# Fitting a minibinder to ribosomal protein bS6

The surface covered by this binder is a face of beta sheet, with loops and helix at its edges, on the bacterial small ribosomal subunit protein bS6. Nonpolar and aromatic side chains lie there among charged and polar ones.

Target sequence: MSTRRLYETTYIINAALEDAEIEESIARISEYIVQHGGTIQELNRWGRRRMAYPIKKKYNGYYVHCIFEAPPSSIPVIDRYLILDDSVLRHLTLQLSERLIEYRTQRMAAPTEQPAEVSAEKAPAEQATQE

Starting binder, 65 residues: PPPLSRLLSENPGEPYKVLMEYIKNYVTKENRSIVVFYADALQMQGKLTAEQHKEILDAIEKKLQ

Every structure and binding outcome described here was computed, and none was measured.

At the start, the binder's third helix lay across the sheet, with Phe37 near the target's Ile12 and Leu92, and Met44 against the target's Trp46. Each trial made one or two replacements in the baseline, meaning the best design so far. Replaced residues always belong to the binder.

## Trial 1: Tyrosine in place of Phe37

Phe37, on helix 3, nestled among the target's Ile12, Tyr63, Arg90, His91 and Leu92. Carrying tyrosine there, the modelled complex appeared far less stable than the baseline.

No reliable binding pose emerged. Tyrosine adds only a hydroxyl, which suggests that this enclosed site had little tolerance for a polar tip on the ring.

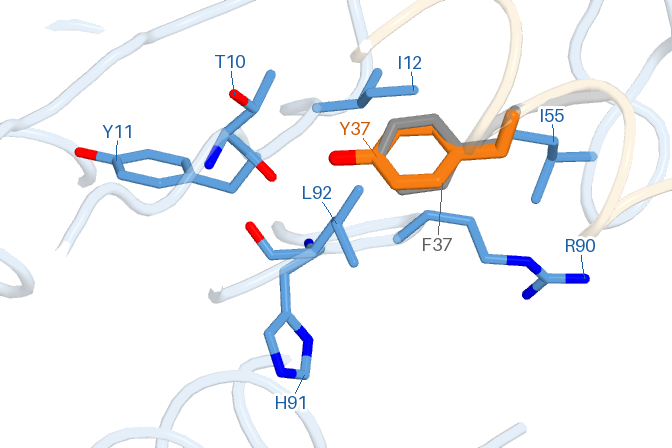
Tyrosine (orange) in place of Phe37 (gray), overlaid on the baseline pose, with target residues including Ile12, Arg90 and Leu92 in blue. Throughout, dashed lines are the polar contacts of just the one model drawn; some don't hold up in repeat predictions, and the text doesn't count them.

## Trial 2: Valine in place of Leu8, lysine in place of Arg32

Leu8, on helix 1, grazed the target's Leu94, while Arg32, on helix 3, rested on the target's Tyr53. Under the two replacements, predicted affinity moved sharply downward.

The variant could not be placed with confidence. Valine shortens the reach and lysine lacks arginine's flat end, so either could have been responsible.

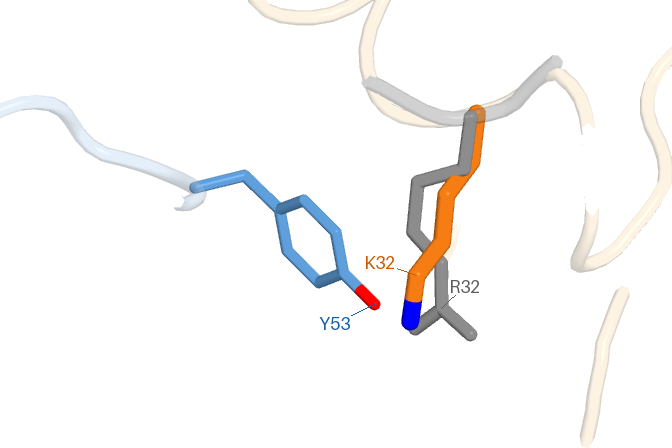
Lysine in place of Arg32, overlaid on the baseline pose beside the target's Tyr53.

## Trial 3: Glutamine in place of Arg6, tryptophan in place of Phe37

Arg6, on helix 1, had no lasting target contact, whereas Phe37 occupied the site by the target's Ile12. Versus the baseline, this variant was predicted to be the weaker binder.

Its pose was uncertain. Tryptophan may have been too bulky, although its effect cannot be separated from that of Gln6.

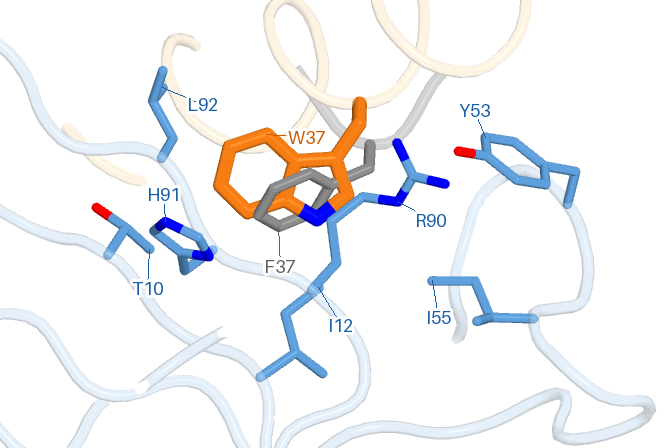
Tryptophan in place of Phe37, with the target's Ile12, Arg90, His91 and Leu92.

## Trial 4: Glutamine in place of Met44, serine in place of Thr49

Met44, on helix 3, lay against the target's Trp46, Arg49 and Tyr63. The binder's Thr49, in a loop, had no regular partner on the target. The computed verdict on the pair was a loss.

No dependable pose was found. A polar amide may suit those aromatic neighbours less well than methionine does, but the serine could also have contributed.

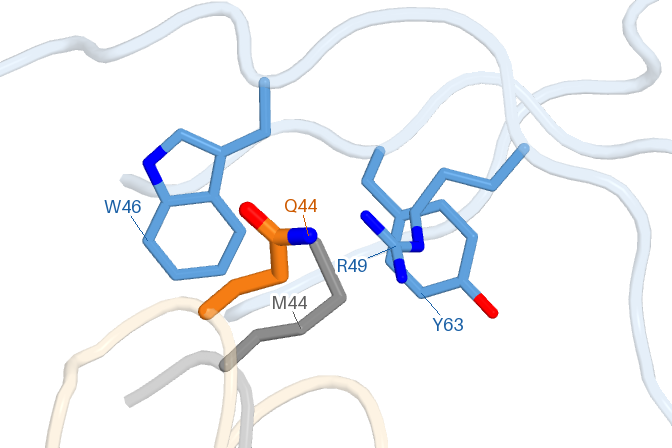
Glutamine in place of Met44, with the target's Trp46, Arg49 and Tyr63.

## Trial 5: Valine in place of Gln52

Gln52 sat on helix 4 without consistently touching the target. With valine in place, the binder was predicted to underperform the baseline.

The pose was unresolved, and contacts do not explain the loss. Valine's low preference for helices is one possible cause.

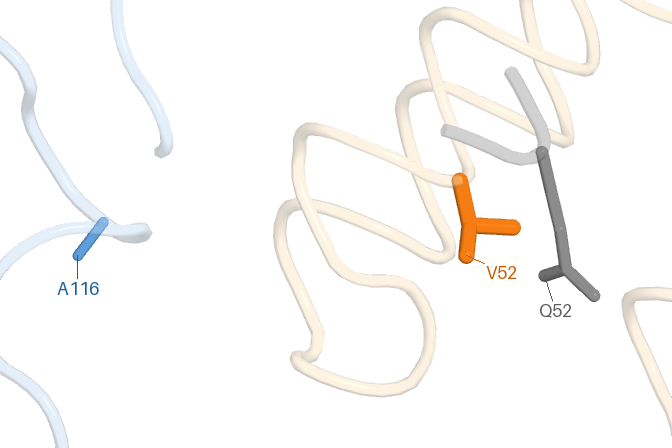
Valine in place of Gln52, with the target's Ala116.

## Trial 6: Leucine in place of Gln45

Gln45, on helix 3, hydrogen-bonded to the target's Thr10 and leaned on its Trp46. Given leucine there, the variant was expected to fall short of the baseline in binding.

It had no trustworthy pose. Leucine's side chain cannot form hydrogen bonds, so giving up that polar link is a plausible reason.

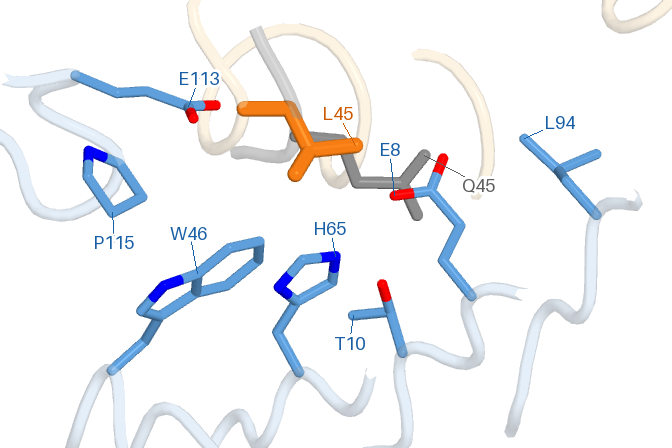
Leucine in place of Gln45, with the target's Glu8, Thr10, Trp46 and His65.

## Trial 7: Asparagine in place of Asp40

Asp40, on helix 3, only brushed the target's Ala52 and Tyr63. Carrying asparagine, the modelled complex appeared less stable than the baseline.

The binder's placement became doubtful. Because the two side chains are nearly the same size, the negative charge or the pattern of hydrogen bonding may have mattered.

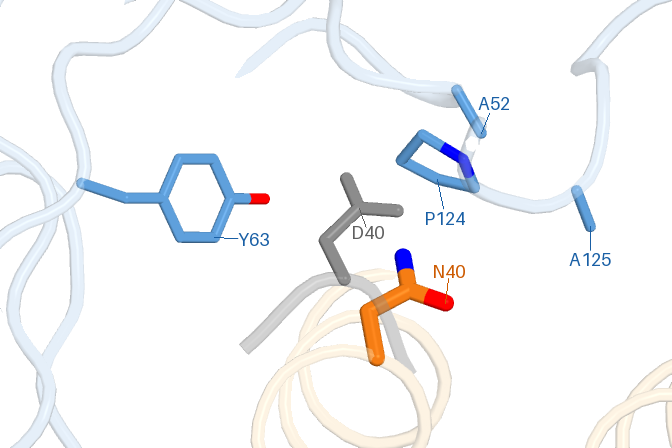
Asparagine in place of Asp40, with the target's Ala52 and Tyr63.

## Trial 8: Histidine in place of Lys47

Lys47, in the loop after helix 3, formed a salt bridge with the target's Glu8 and touched its Leu100. Under histidine, predicted affinity hardly moved, and the baseline kept its lysine.

His47 met both partners, now with a hydrogen bond to Glu8, which perhaps stood in for the salt bridge. The pose shifted too: the binder's Gln45 gained packing on the target's Glu8, while Ser33 and Val36 lost theirs on the target's Tyr53 and Ala52, respectively.

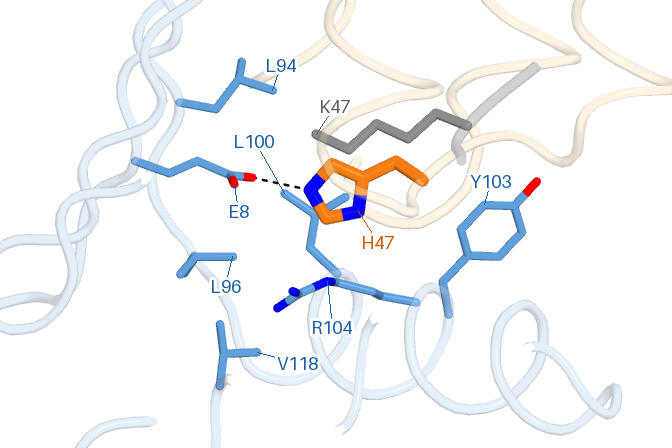
Histidine in place of Lys47, with the target's Glu8, Leu100 and Arg104.

## Trial 9: Threonine in place of Ser33

Ser33, on helix 3, touched the target's Tyr53 and hydrogen-bonded to its Arg90. Versus the baseline, the threonine variant was computed to bind more weakly.

No clear pose was available. Threonine retains a hydroxyl, so its extra methyl may have crowded the site or strained the helix.

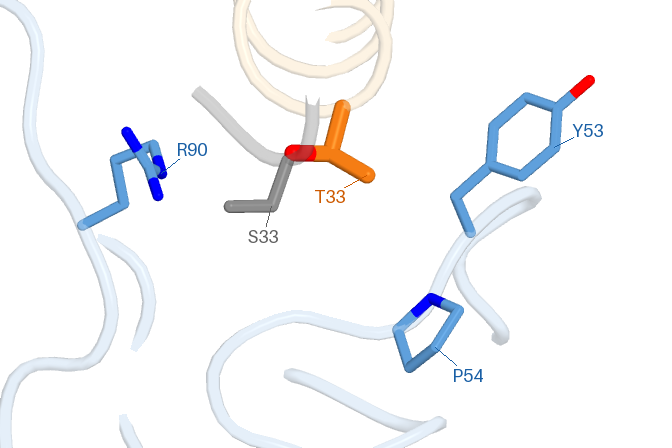
Threonine in place of Ser33, with the target's Tyr53, Pro54 and Arg90.

## Trial 10: Phenylalanine in place of Gly13, glutamate in place of Gln52

Neither Gly13, in the loop after helix 1, nor Gln52, on helix 4, made steady contact with the target. The computed verdict was a gain, and both replacements entered the baseline.

Phe13 settled against the target's Arg99, Leu100 and Tyr103, while Glu52 found no lasting partner. In a shifted pose, the binder's Asp40 packed against and hydrogen-bonded to the target's Tyr63, and Ser33 and Val36 lost their packing on the target's Tyr53 and Ala52. Covering a target helix with an aromatic ring is an attractive explanation, but neither replacement was tested alone.

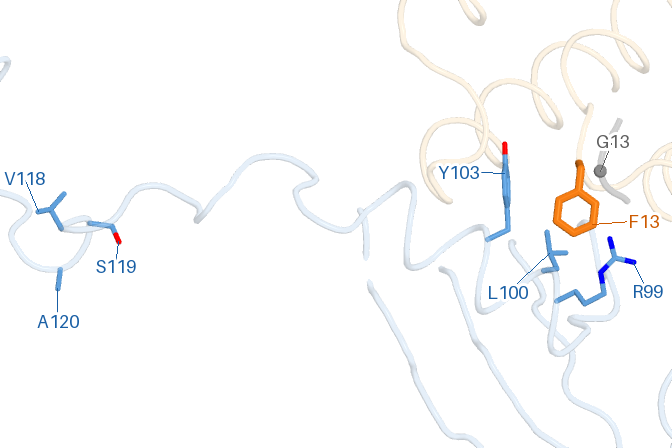
Phenylalanine in place of Gly13, with the target's Arg99, Leu100 and Tyr103.

## Trial 11: Glutamate in place of Lys47

Lys47 still paired with the target's Glu8, but now also lay against its similarly charged Arg104. With glutamate in place, the binder was predicted to underperform the baseline.

Glu47 made a salt bridge to the target's Arg104, touched its Leu100 and formed a backbone hydrogen bond with its Arg107. The Glu8 bridge disappeared, as did the packing of the binder's Asp40 on the target's Tyr63. Partnering Glu8, as lysine and histidine both did, seemed more valuable than relieving the repulsion.

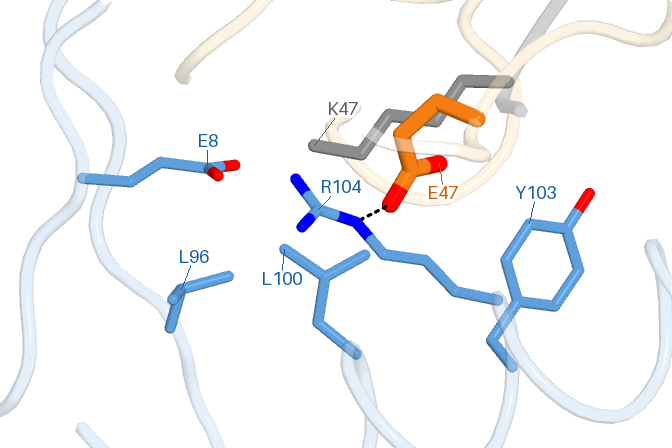
Glutamate in place of Lys47, with the target's Glu8, Leu100 and Arg104.

## Trial 12: Isoleucine in place of Met44, asparagine in place of Gln45

On helix 3, Met44 covered the target's Trp46, Arg49 and Tyr63, while Gln45 touched the target's Glu8 and hydrogen-bonded to its Thr10. Given both replacements, the variant was expected to bind less well than the baseline.

Ile44 kept methionine's partners, but Asn45 merely skimmed the target's Trp46 and His65, and the binder's Lys47 stopped packing on the target's Arg104. The shorter amide may have lacked reach, though isoleucine's branched shape could also have played a part.

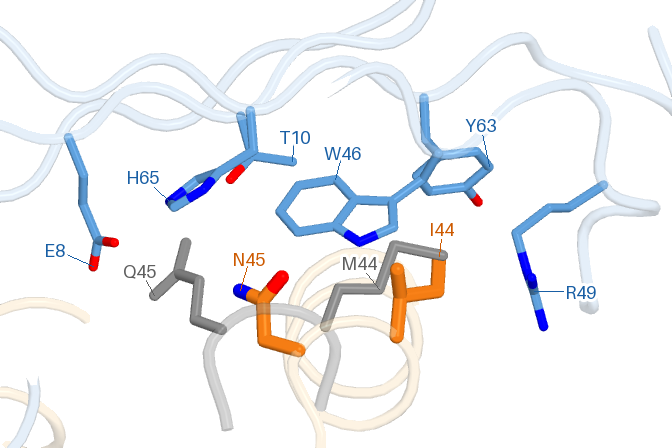
Isoleucine in place of Met44 and asparagine in place of Gln45, with the target's Glu8, Thr10, Trp46 and Tyr63.

## Trial 13: Tyrosine in place of Phe37

In the current baseline, Phe37 touched the target's Thr10 as well as its Ile12, Tyr63, Arg90, His91 and Leu92. Carrying tyrosine, the modelled complex again appeared far less stable.

This time there was a pose to read. Tyr37 hydrogen-bonded to the backbone of the target's Thr10 and Leu92, but no longer packed against either, or against Tyr63. Burying a hydroxyl means stripping away its water, and the new bonds probably repaid neither that cost nor the lost packing.

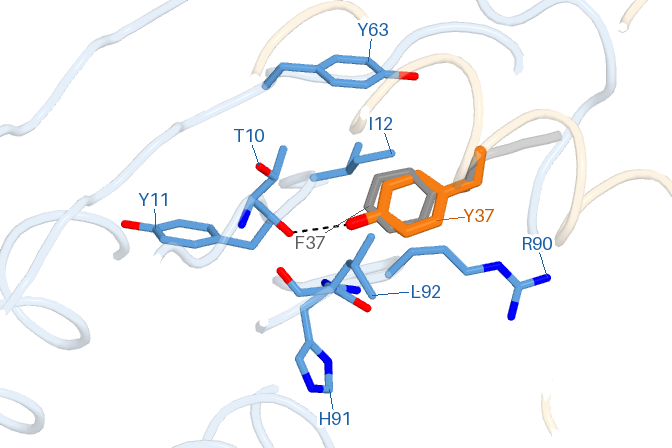
Tyrosine in place of Phe37, with the target's Thr10, Ile12, Tyr63 and Leu92.

## Trial 14: Alanine in place of Met44

Met44 stretched from helix 3 across the target's Trp46, Arg49 and Tyr63. Under alanine, predicted affinity moved downward.

Ala44 reached only Trp46, although the binder's Ser33 and Val36 regained their packing on the target's Tyr53 and Ala52. This lone replacement suggested that methionine's length was useful for covering the patch.

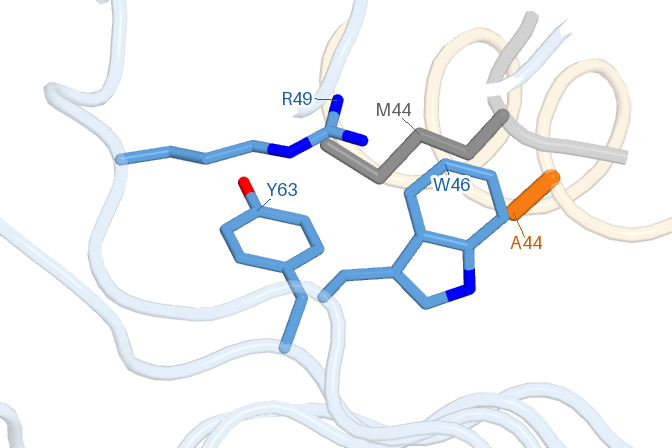
Alanine in place of Met44, with the target's Trp46, Arg49 and Tyr63.

## Trial 15: Arginine in place of His53

The binder's His53, on helix 4, made glancing contact with the target's Arg49. Versus the baseline, the arginine variant was predicted to be about as good a binder, and it was not carried forward.

Arg53 found no steady partner, and the binder's Lys47 no longer held its charge close to the target's Arg104. The position seemed peripheral to the interface.

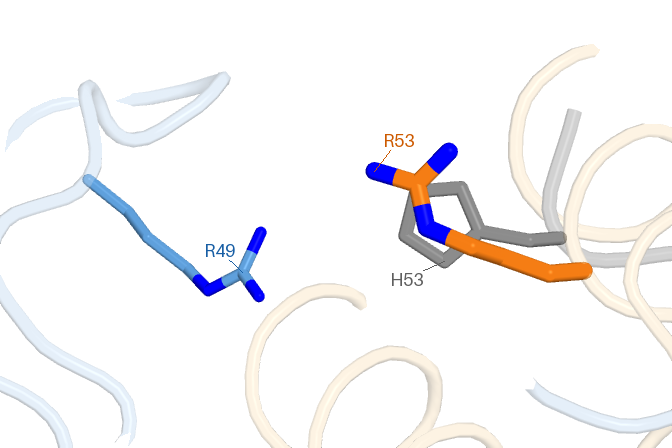
Arginine in place of His53, with the target's Arg49.

## Trial 16: Asparagine in place of Gln45

Gln45 reached from helix 3 to touch the target's Glu8 and hydrogen-bond to its Thr10. For asparagine alone, the computed verdict was a loss.

Asn45 hydrogen-bonded to the target's Glu8, Thr10 and His65 and made a backbone hydrogen bond with its Arg104. The binder's Glu61 gained a hydrogen bond to the target's Tyr53, while Asp40 lost its packing on the target's Tyr63. These contacts do not readily explain the result, a reminder that extra hydrogen bonds need not improve a design.

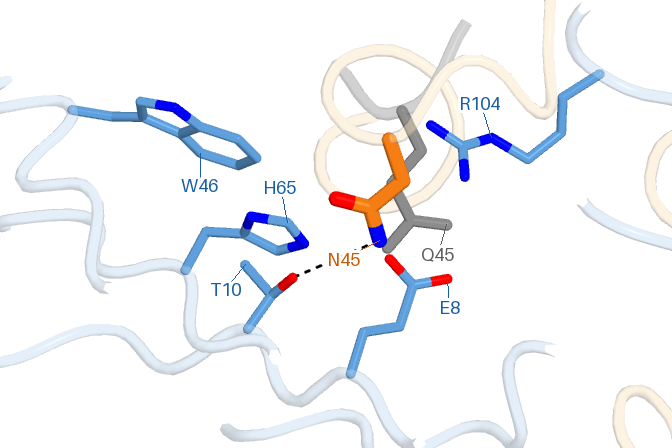
Asparagine in place of Gln45, with the target's Glu8, Thr10, His65 and Arg104.

## Trial 17: Lysine in place of Ser5

Ser5, on helix 1, scarcely reached the target's Leu92 and Leu94. With lysine in place, the binder was predicted to outbind the baseline, and the replacement was kept.

Lys5 lay along the target's Leu92, formed a salt bridge with its Asp79 and hydrogen-bonded to the backbone of its Thr93. Elsewhere, the binder's Lys47 lost contact with the target's Arg104. Lysine likely suited position 5 because its hydrocarbon stem could cover a nonpolar surface while its charged tip reached polar partners.

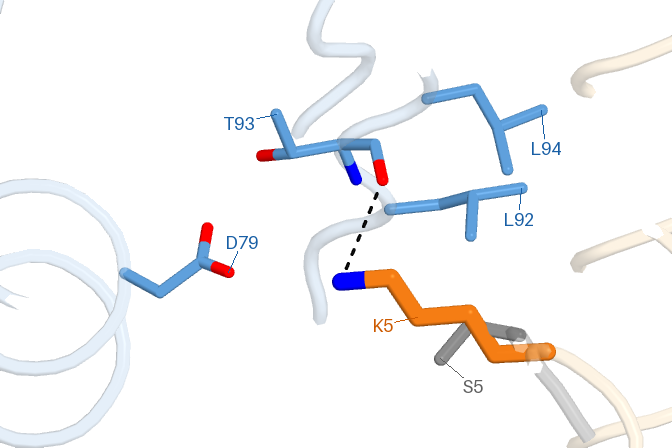
Lysine in place of Ser5, with the target's Asp79, Leu92, Thr93 and Leu94.

## Trial 18: Alanine in place of Val36

Val36, on helix 3, rested on the target's Tyr53. Given alanine, the variant was expected to surpass the baseline in binding, and it became the new baseline.

Ala36 kept that contact. The binder's Ser33 gained a backbone hydrogen bond to the target's Arg90, and Leu57 and Glu61 on binder helix 4 now packed against the target's Ala52 and Tyr53. A smaller, helix-friendly side chain may have let its neighbours settle closer.

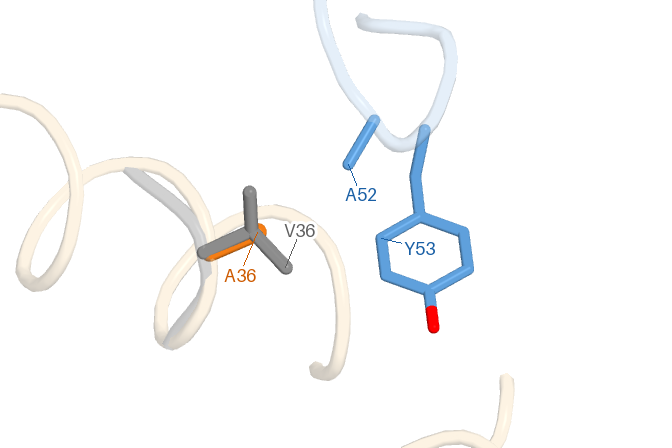
Alanine in place of Val36, with the target's Ala52 and Tyr53.

## Trial 19: Phenylalanine in place of Leu57, leucine in place of Glu61

On helix 4, Leu57 touched the target's Ala52, while Glu61 both packed against and hydrogen-bonded to the target's Tyr53. Carrying the two replacements, the modelled complex appeared less stable than the baseline.

Phe57 still met Ala52, but Leu61 only grazed Tyr53. A new backbone hydrogen bond between the binder's Gln45 and the target's Arg104 apparently did not compensate. Losing glutamate's hold on the tyrosine is a plausible cause, although the larger ring may share the blame.

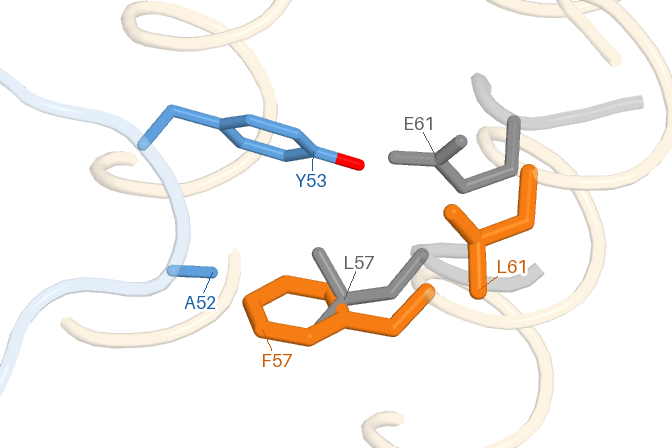
Phenylalanine in place of Leu57 and leucine in place of Glu61, with the target's Ala52 and Tyr53.

## The resulting design

The best design came from trial 18 and was predicted to bind far better than the start. It carried lysine in place of Ser5, phenylalanine in place of Gly13, alanine in place of Val36 and glutamate in place of Gln52. Its interface was modelled with confidence, and Glu52, initially unpartnered, now formed a salt bridge with the target's Arg107.

Final sequence: PPPLKRLLSENPFEPYKVLMEYIKNYVTKENRSIVAFYADALQMQGKLTAEEHKEILDAIEKKLQ

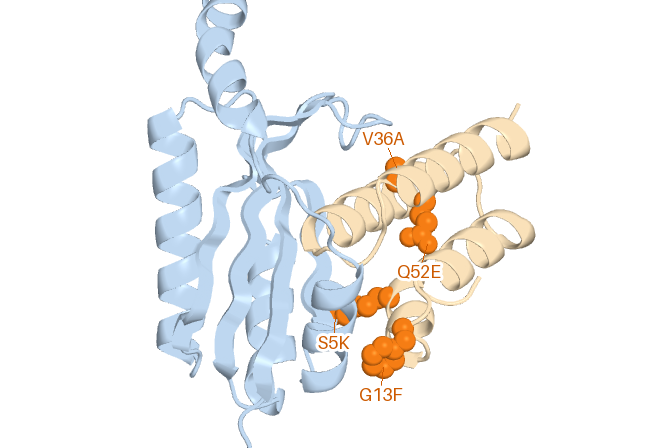
The whole final complex, with the target in pale blue, the binder in pale orange and side chains that differ from the start as orange spheres.

## What bS6 wants from a binder

The predictions favor an interface centred on binder helix 3, with phenylalanine at position 37 between the target's Ile12 and Leu92, and a long, flexible methionine at 44 over the target's Trp46 and Tyr63. Around that core they favor polar binder residues: Ser33 for the target's Arg90, Asp40 for its Tyr63, Gln45 for its Thr10, and lysine or histidine at 47 for its Glu8.

At the edges, they favor lysine at binder position 5 reaching the target's Asp79, and a small alanine at 36, with Leu57 and Glu61 retained against the target's Ala52 and Tyr53. The binder's Phe13 and Glu52, which ended up on the target helix running from Arg99 to Arg107, are supported only as a pair.

Above all, the predictions argue against tyrosine at binder position 37. They also disfavor threonine at 33, asparagine at 40, alanine at 44, leucine or asparagine at 45, glutamate at 47 and valine at 52. In the core, they favor preserving close packing, even when a replacement offers new hydrogen bonds.